Our starting design was a nanobody of 123 residues, which sat mainly against a helix near the C-terminus of its target, an excisionase from Comamonadaceae. Every structure and outcome here came from computation, and none from a binding experiment.

The target sequence was: MKHTVTPKASTGTTVQPSIEPEWVLAAKYHELTGVTPTAVHQRRKEGKWLDGTHCAVINRRLYVNVRKADEWIRNQISQRQRAF

The starting nanobody, numbered straight along its chain, was: QVQLVESGGGLVQPGGSLRLSCAASGRGFSEYIMNWVRQPPGKGLEWVSGIVQDGRISVYADSVEGRFTIIRDNDKKMVYLQMTSLKTEDTAVYYCAKDKDMGPLSPELVDSEGQGTQVTVSS

Modelled complex:
Amino acid sequence: MKHTVTPKASTGTTVQPSIEPEWVLAAKYHELTGVTPTAVHQRRKEGKWLDGTHCAVINRRLYVNVRKADEWIRNQISQRQRAF
Amino acid sequence: QVQLVESGGGLVQPGGSLRLSCAASGRGFSEYIMNWVRQPPGKGLEWVSGIVQDGRISVYADSVEGRFTIIRDNDKKMVYLQMTSLKTEDTAVYYCAKDKDMGPLSPELVDSEGQGTQVTVSS
Repeated sequence: MKHTVTPKASTGTTVQPSIEPEWVLAAKYHELTGVTPTAVHQRRKEGKWLDGTHCAVINRRLYVNVRKADEWIRNQISQRQRAF
Repeated sequence: QVQLVESGGGLVQPGGSLRLSCAASGRGFSEYIMNWVRQPPGKGLEWVSGIVQDGRISVYADSVEGRFTIIRDNDKKMVYLQMTSLKTEDTAVYYCAKDKDMGPLSPELVDSEGQGTQVTVSS
């Protein structure tokens, strides 16, 4: 049961039993979400995703923190309301 | 690559409901964030809602939150906007728009995607 977080008034979703950081390889992140490794690299290169927060290079492999990535995505999409 | 066709608009009374559809053709639909934007009469474009590639995150403009629901079906290459409790302020041409990266979604990109579907909310 992943990516359903419910501390707010939106209580109709499944309650998560625990909170763990989720670091997955960029290729696995692509398989799970559709976000390409190229997009991950670009976000990191542009400073939008920060090493140690959204992503990390460990042992010469690129990892993504799924929870932090989701927080960033939600915020970015919400900001479109103001950018128009 | 991906072509978008909106439909489902119409004339409805305040408080009514409509479901808009956006049919995609071509390759790579599941790689795009999908959005609904609208253009009220005599005004510029407004962003309404967006949904990530796998459908797990949906976000709404404050003016429609709680009334509209965005849904995607990647197998059928469809995006929907279920609208309820419609108000006269919701009168607009509605467009769906694709976004492959988290960059700015601009009115130029919307104009290149489709013709839109008219929603008119009037007594």

The nanobody's second binding loop and the strand after it followed that helix. Its Arg56 formed a salt bridge with target Asp70, its Ile57 and Val59 lay along the helix surface, and its Asp54 touched target Thr33 off to one side. From the third loop, Met102 rested among target Trp72, Ile73, Gln76 and Ile77. Target Arg80 was held by the binder's Asp99, Asn35 and the backbone of Gly103, while the terminal Phe84 nestled against binder Val37, Leu45, Trp47 and Leu105. Each new design was built on the best one so far, the current lead, and compared with it.

We began with Asp54 to Arg in the second loop, and as far as predicted binding went, it was beneficial. Aspartate had touched only target Thr33, at the end of a helix, whereas arginine also reached Gly34 in the adjoining loop. The longer side chain probably covered more of that corner. This design became the current lead.

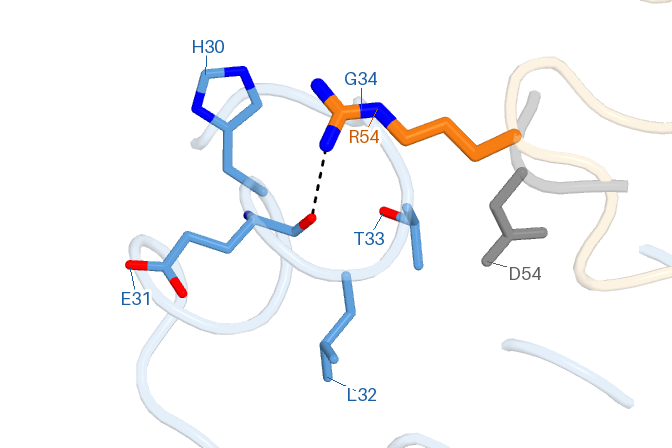
Asp54 to Arg beside target Thr33 and Gly34, with the old side chain gray, the new one orange and target residues blue. In every panel, a dashed line is a polar contact in that particular model; some don't hold up in repeat predictions, and the text doesn't count them.

Next came Met102 to Thr, which seemed to leave computed affinity about where it was. In this comparison methionine lay against target Trp72, Ile73 and Ile77, while the smaller, more polar threonine met Trp72 and Gln76. The exchange of contacts may have roughly balanced out, and the current lead kept its methionine.

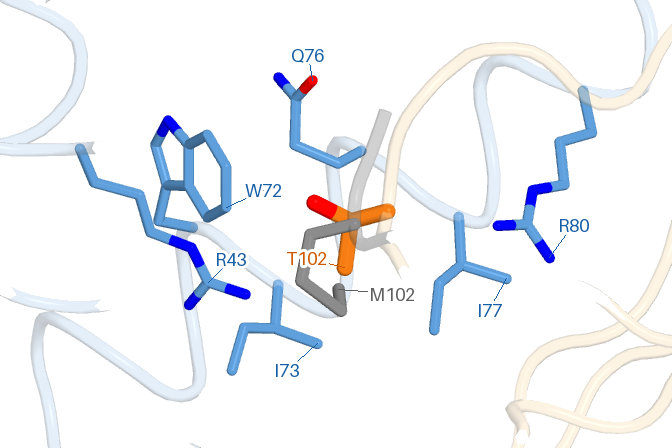
Met102 to Thr near target Trp72, Ile73, Gln76 and Ile77, with the old binder laid onto the new pose.

With Val52 to Thr, in the second loop, predicted binding went up. The two residues have nearly the same shape, a hydroxyl replacing a methyl, and both only grazed target Ile73 and Ile77. The contacts therefore did not explain the gain. Thr52 joined Arg54 in the current lead.

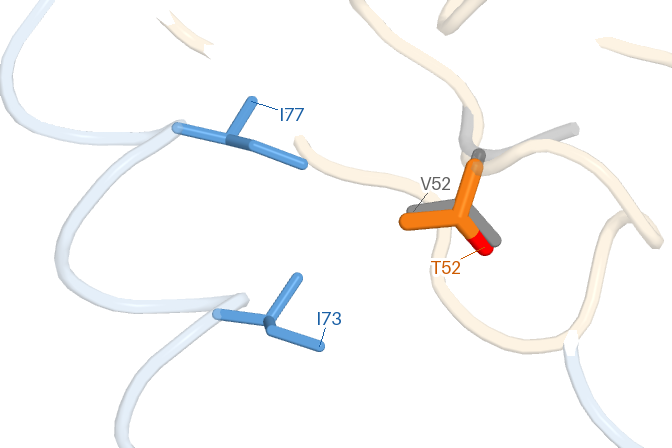
Val52 to Thr, with target Ile73 and Ile77.

For Ile57 to Lys together with Leu105 to Pro, the computed verdict on binding was strongly unfavorable. Ile57 had lain against target Asp70, Ile73 and Arg74, and Leu105 against target Phe84, but this design could not be placed reliably on the target. A charge in place of a hydrophobic contact could have been responsible, as could a proline constraining the third loop. Neither mutation was kept.

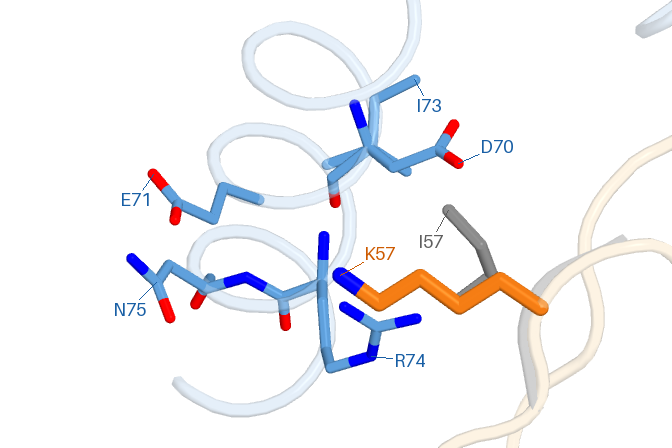
Ile57 to Lys near target Asp70, Ile73 and Arg74, with the variant laid onto the earlier design's pose.

Swapping Pro104 to Thr gave a design expected to bind much like the current lead. Neither residue made lasting contact with the target, and the third loop apparently did not depend on proline's rigidity at this point. With nothing gained, Pro104 stayed.

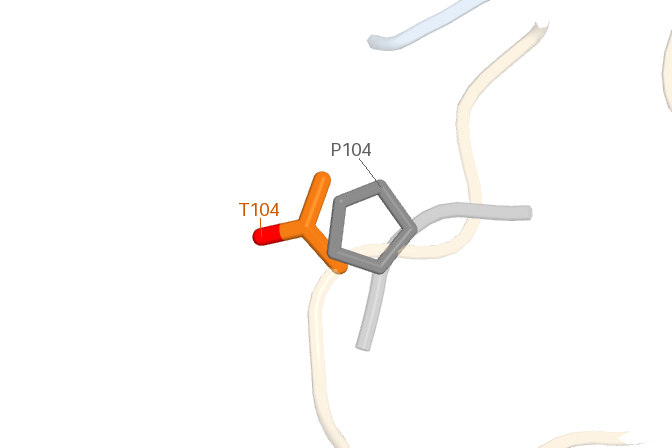
Pro104 to Thr, with no target residue close enough to be drawn.

The next design combined Met102 to Gln with Leu105 to Met, and for modelled binding the pair was detrimental. Glutamine made a hydrogen bond to target Arg43 and still met Ile73, but gave up Trp72, Gln76 and Ile77. Binder Met105 touched target Arg80 as well as Phe84, while the backbone of binder Gly103 lost its hydrogen bond to Arg80. The new contacts apparently did not repay the losses, though neither mutation could be blamed alone. Both were dropped.

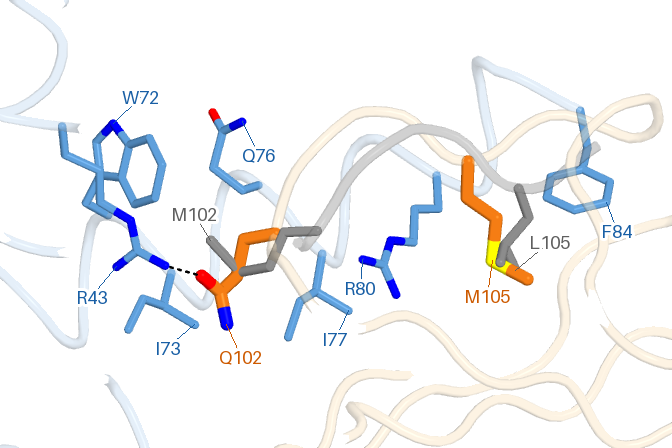
Met102 to Gln and Leu105 to Met near target Arg43, Ile73, Arg80 and Phe84, with the old binder laid onto the new pose.

Gln53 to Pro with Arg54 to Asn appeared to leave predicted affinity far lower. Gln53 had brushed target Thr33, Gly34 and Val35, and Arg54 had rested on Thr33 and Gly34. No trustworthy arrangement of the new complex emerged, so we could only suspect that stiffening the loop while shortening its reach spoiled the fit. The current lead stood.

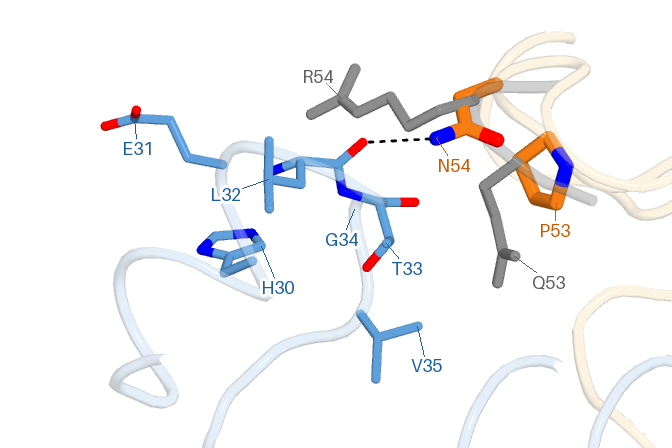
Gln53 to Pro and Arg54 to Asn beside target Thr33, Gly34 and Val35.

When Arg54 to Tyr was paired with Met102 to Leu, computed binding rose. Tyrosine kept target Thr33 and Gly34 and added Leu32, plausibly because its ring offered a broad surface to the end of that helix. Leucine met the same target residues as methionine, Trp72, Ile73, Gln76 and Ile77, with a less flexible side chain. The credit could not be divided, and both mutations passed into the current lead.

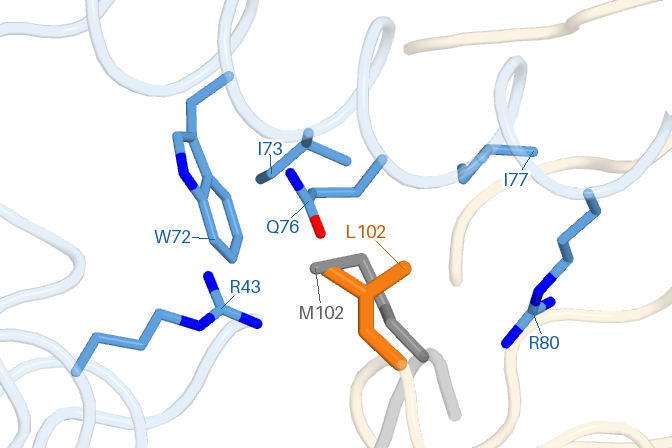
Met102 to Leu among target Trp72, Ile73, Gln76 and Ile77.

On Asp101 to Tyr with Pro107 to Leu, both in the third loop, the predicted verdict was unfavorable. Aspartate's salt bridge to target Arg43 disappeared, and tyrosine only skimmed target Arg80. Leucine lost proline's faint contact with target Phe84. Nearby, binder Leu102 let go of target Ile77, Gly103 of target Arg80, and Leu105 of target Phe84, suggesting that the loop had shifted. The pair was set aside.

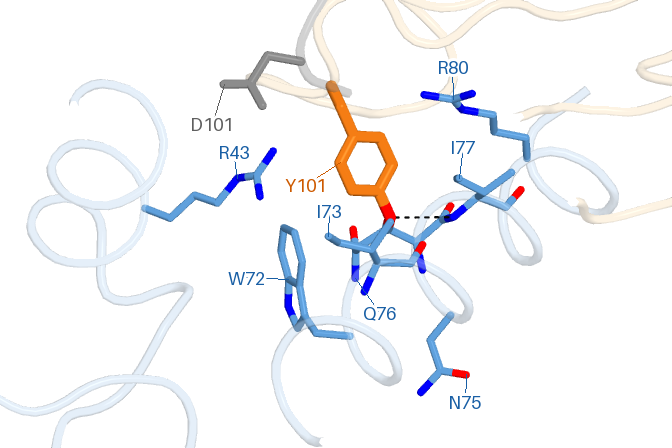
Asp101 to Tyr, with target Arg43 and Arg80.

Putting in Gln53 to Pro and Ser58 to Arg produced what was modelled as a weaker binder. Gln53 had by now settled against target Gly34, whereas proline only grazed target Thr33. Ser58's backbone hydrogen bond with target Arg74 gave way to a glancing contact, perhaps because two arginines repelled each other. Binder Asp101 also lost its salt bridge to target Arg43. Either mutation could have contributed, and neither went forward.

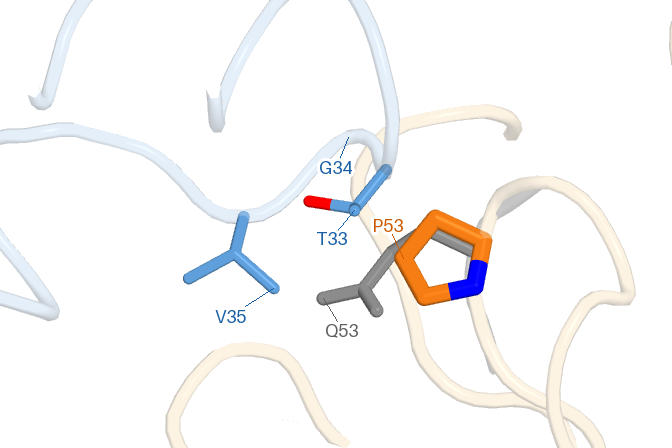
Gln53 to Pro beside target Thr33, Gly34 and Val35.

In terms of expected binding, Leu102 to Val was detrimental. Valine still met target Trp72, Gln76 and Ile77 but no longer reached Ile73. Being a carbon shorter, it probably filled this largely hydrophobic patch less well than leucine, which was retained.

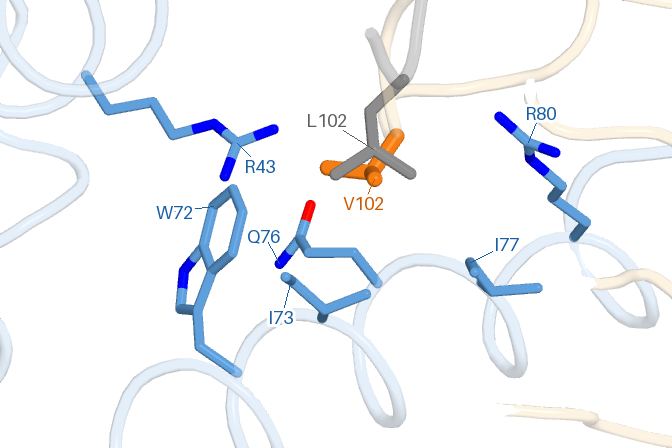
Leu102 to Val facing target Trp72, Ile73, Gln76 and Ile77.

Back in the second loop, Arg56 to Met seemed to leave computed affinity lower. Arginine had both leaned on target Asp70 and formed a salt bridge with it, while methionine merely brushed target Leu32. A long but uncharged side chain was apparently no substitute opposite that carboxylate, so Arg56 stayed.

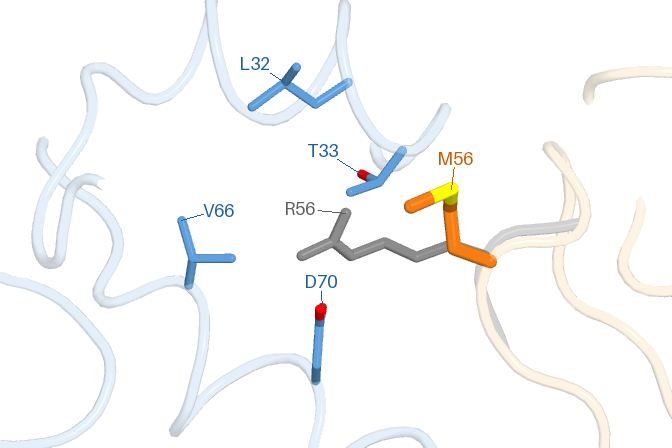
Arg56 to Met, with target Leu32, Thr33, Val66 and Asp70.

With Tyr54 to Asn, predicted binding fell sharply. Tyrosine had spread over target Leu32, Thr33 and Gly34. Asparagine made a hydrogen bond to the backbone of Leu32 but lay only against Thr33, and the salt bridge from binder Asp101 to target Arg43 was lost too. Surface coverage seemed to matter more here than an added hydrogen bond, in keeping with arginine's earlier advantage over aspartate. Tyr54 was kept.

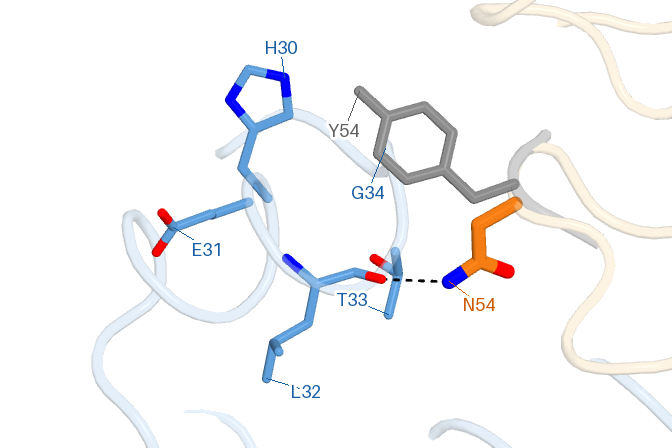
Tyr54 to Asn beside target Leu32, Thr33 and Gly34.

For Asp101 to Phe, the modelled verdict on binding was unfavorable. The salt bridge to target Arg43 vanished, and the aromatic ring found no stable partner. Because this mutation came alone, it gave cleaner evidence than the earlier tyrosine design that a negative charge suited this position. Asp101 remained.

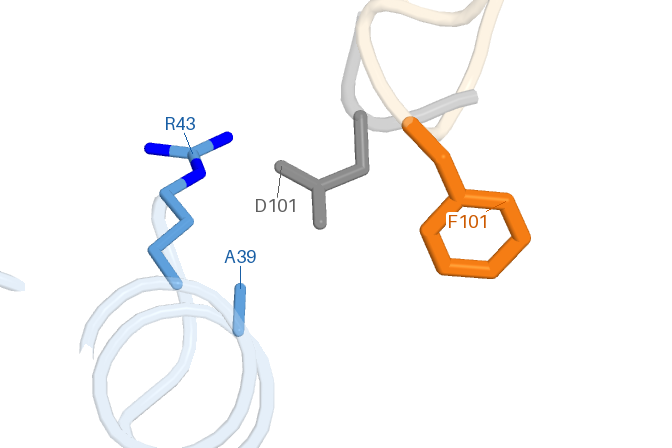
Asp101 to Phe, with target Ala39 and Arg43.

Changing Val59 to Tyr, on the strand after the second loop, gave a much weaker predicted binder. Valine had fitted against target Arg74, Ile77 and Ser78, whereas tyrosine met Ile73 and Ile77. Elsewhere, binder Ile33 lost its packing against target Ile77, Trp47 against target Arg80, and Arg56 against target Asp70, although binder Tyr54 gained a backbone-to-backbone hydrogen bond with target Thr33. The bulky ring had probably nudged the nanobody out of register, and it was not kept.

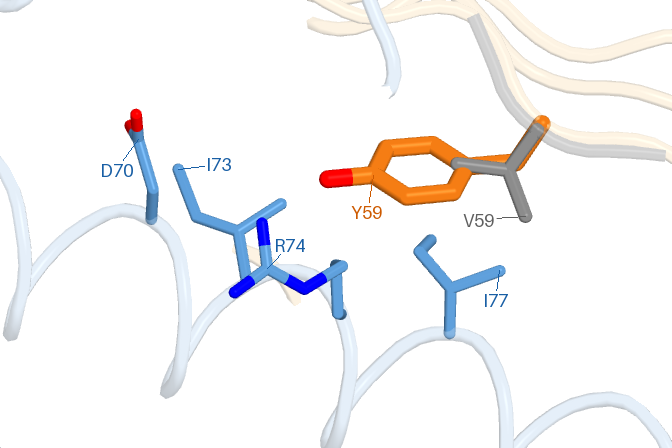
Val59 to Tyr near target Ile73, Arg74 and Ile77, with the old binder laid onto the new pose.

As far as computed binding went, Leu102 to Ile was detrimental. Isoleucine kept target Trp72, Ile73 and Gln76 but missed Ile77, and binder Tyr54 slipped off target Leu32. Since the two side chains are isomers, the difference probably lay in shape, with leucine branching farther from the backbone. The current lead was unchanged.

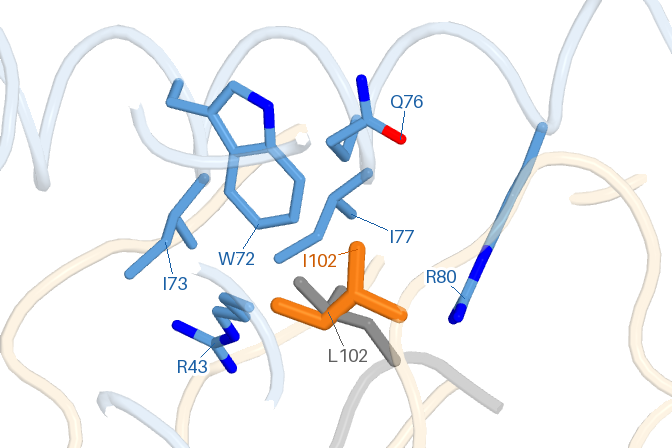
Leu102 to Ile among target Trp72, Ile73, Gln76 and Ile77.

Thr52 to Trp appeared to leave expected affinity far lower. Threonine had sat just within reach of target Ile73 and Ile77, and with tryptophan the nanobody found no convincing position on the target. Light contact need not mean spare room, and the large indole probably could not be accommodated. Thr52 stayed.

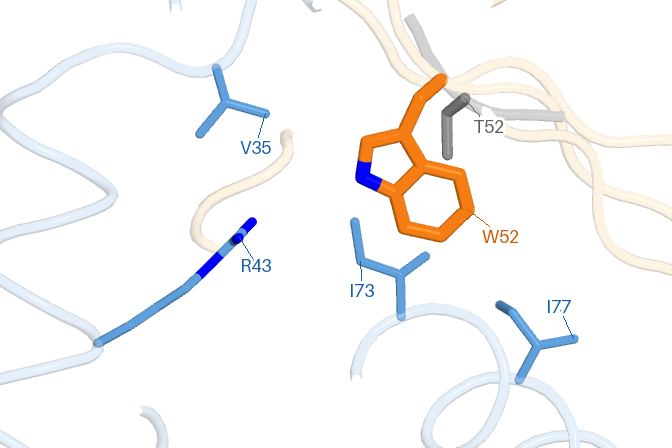
Thr52 to Trp, with target Val35, Arg43, Ile73 and Ile77.

When we looked at Ile57 to Trp, the predicted verdict was strongly unfavorable. Tryptophan stayed against target Asp70 and Arg74, and even added a hydrogen bond to Asp70, but lost Ile73. Binder Ser58 and Val59 both lost their hold on target Arg74, and binder Asp101 its salt bridge to target Arg43. The backbone hydrogen bond between binder Tyr54 and target Thr33 appeared again, hinting that extra bulk had once more displaced the interface. The mutation was dropped.

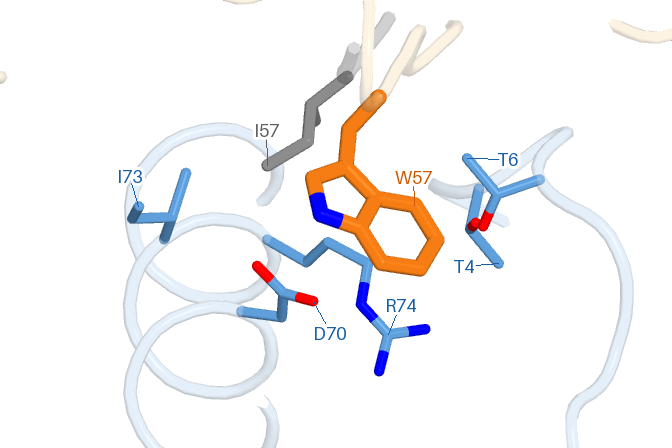
Ile57 to Trp near target Asp70, Ile73 and Arg74.

The best design overall thus differed from the start by Val52 to Thr, Asp54 to Tyr and Met102 to Leu. It was predicted to bind far better than the starting nanobody, and its interface was modelled with confidence.

Its sequence was: QVQLVESGGGLVQPGGSLRLSCAASGRGFSEYIMNWVRQPPGKGLEWVSGITQYGRISVYADSVEGRFTIIRDNDKKMVYLQMTSLKTEDTAVYYCAKDKDLGPLSPELVDSEGQGTQVTVSS

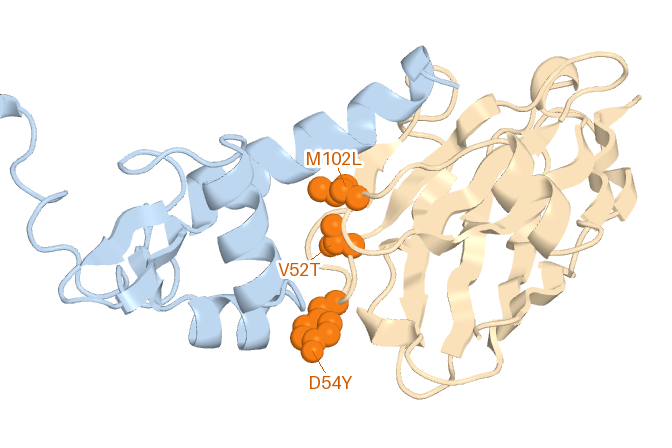
The whole final complex, with the target pale blue, the binder pale orange and the side chains that differ from the start as orange spheres.

So what did this target want from a binder? Along its helix from Asp70 to Gln81, the predictions favored closely fitting side chains of modest size: threonine at binder position 52, isoleucine at 57 and valine at 59. At binder position 102 they preferred leucine to valine or isoleucine, although its advantage over methionine was never isolated. Size paid at position 54, where tyrosine covered the corner from target Leu32 to Gly34.

Around that core, the predictions favored complementary charges, with binder Arg56 facing target Asp70 and binder Asp101 facing target Arg43. The best design also retained Asn35, Asp99 and the Gly103 backbone around target Arg80, and Val37, Leu45, Trp47 and Leu105 around target Phe84, though none of these was mutated on its own. What the predictions advised against was a large aromatic at binder position 52, 57 or 59, a short polar residue at 54, and the loss of either charge at 56 or 101. A new hydrogen bond did not rescue any design that gave up close packing along the way.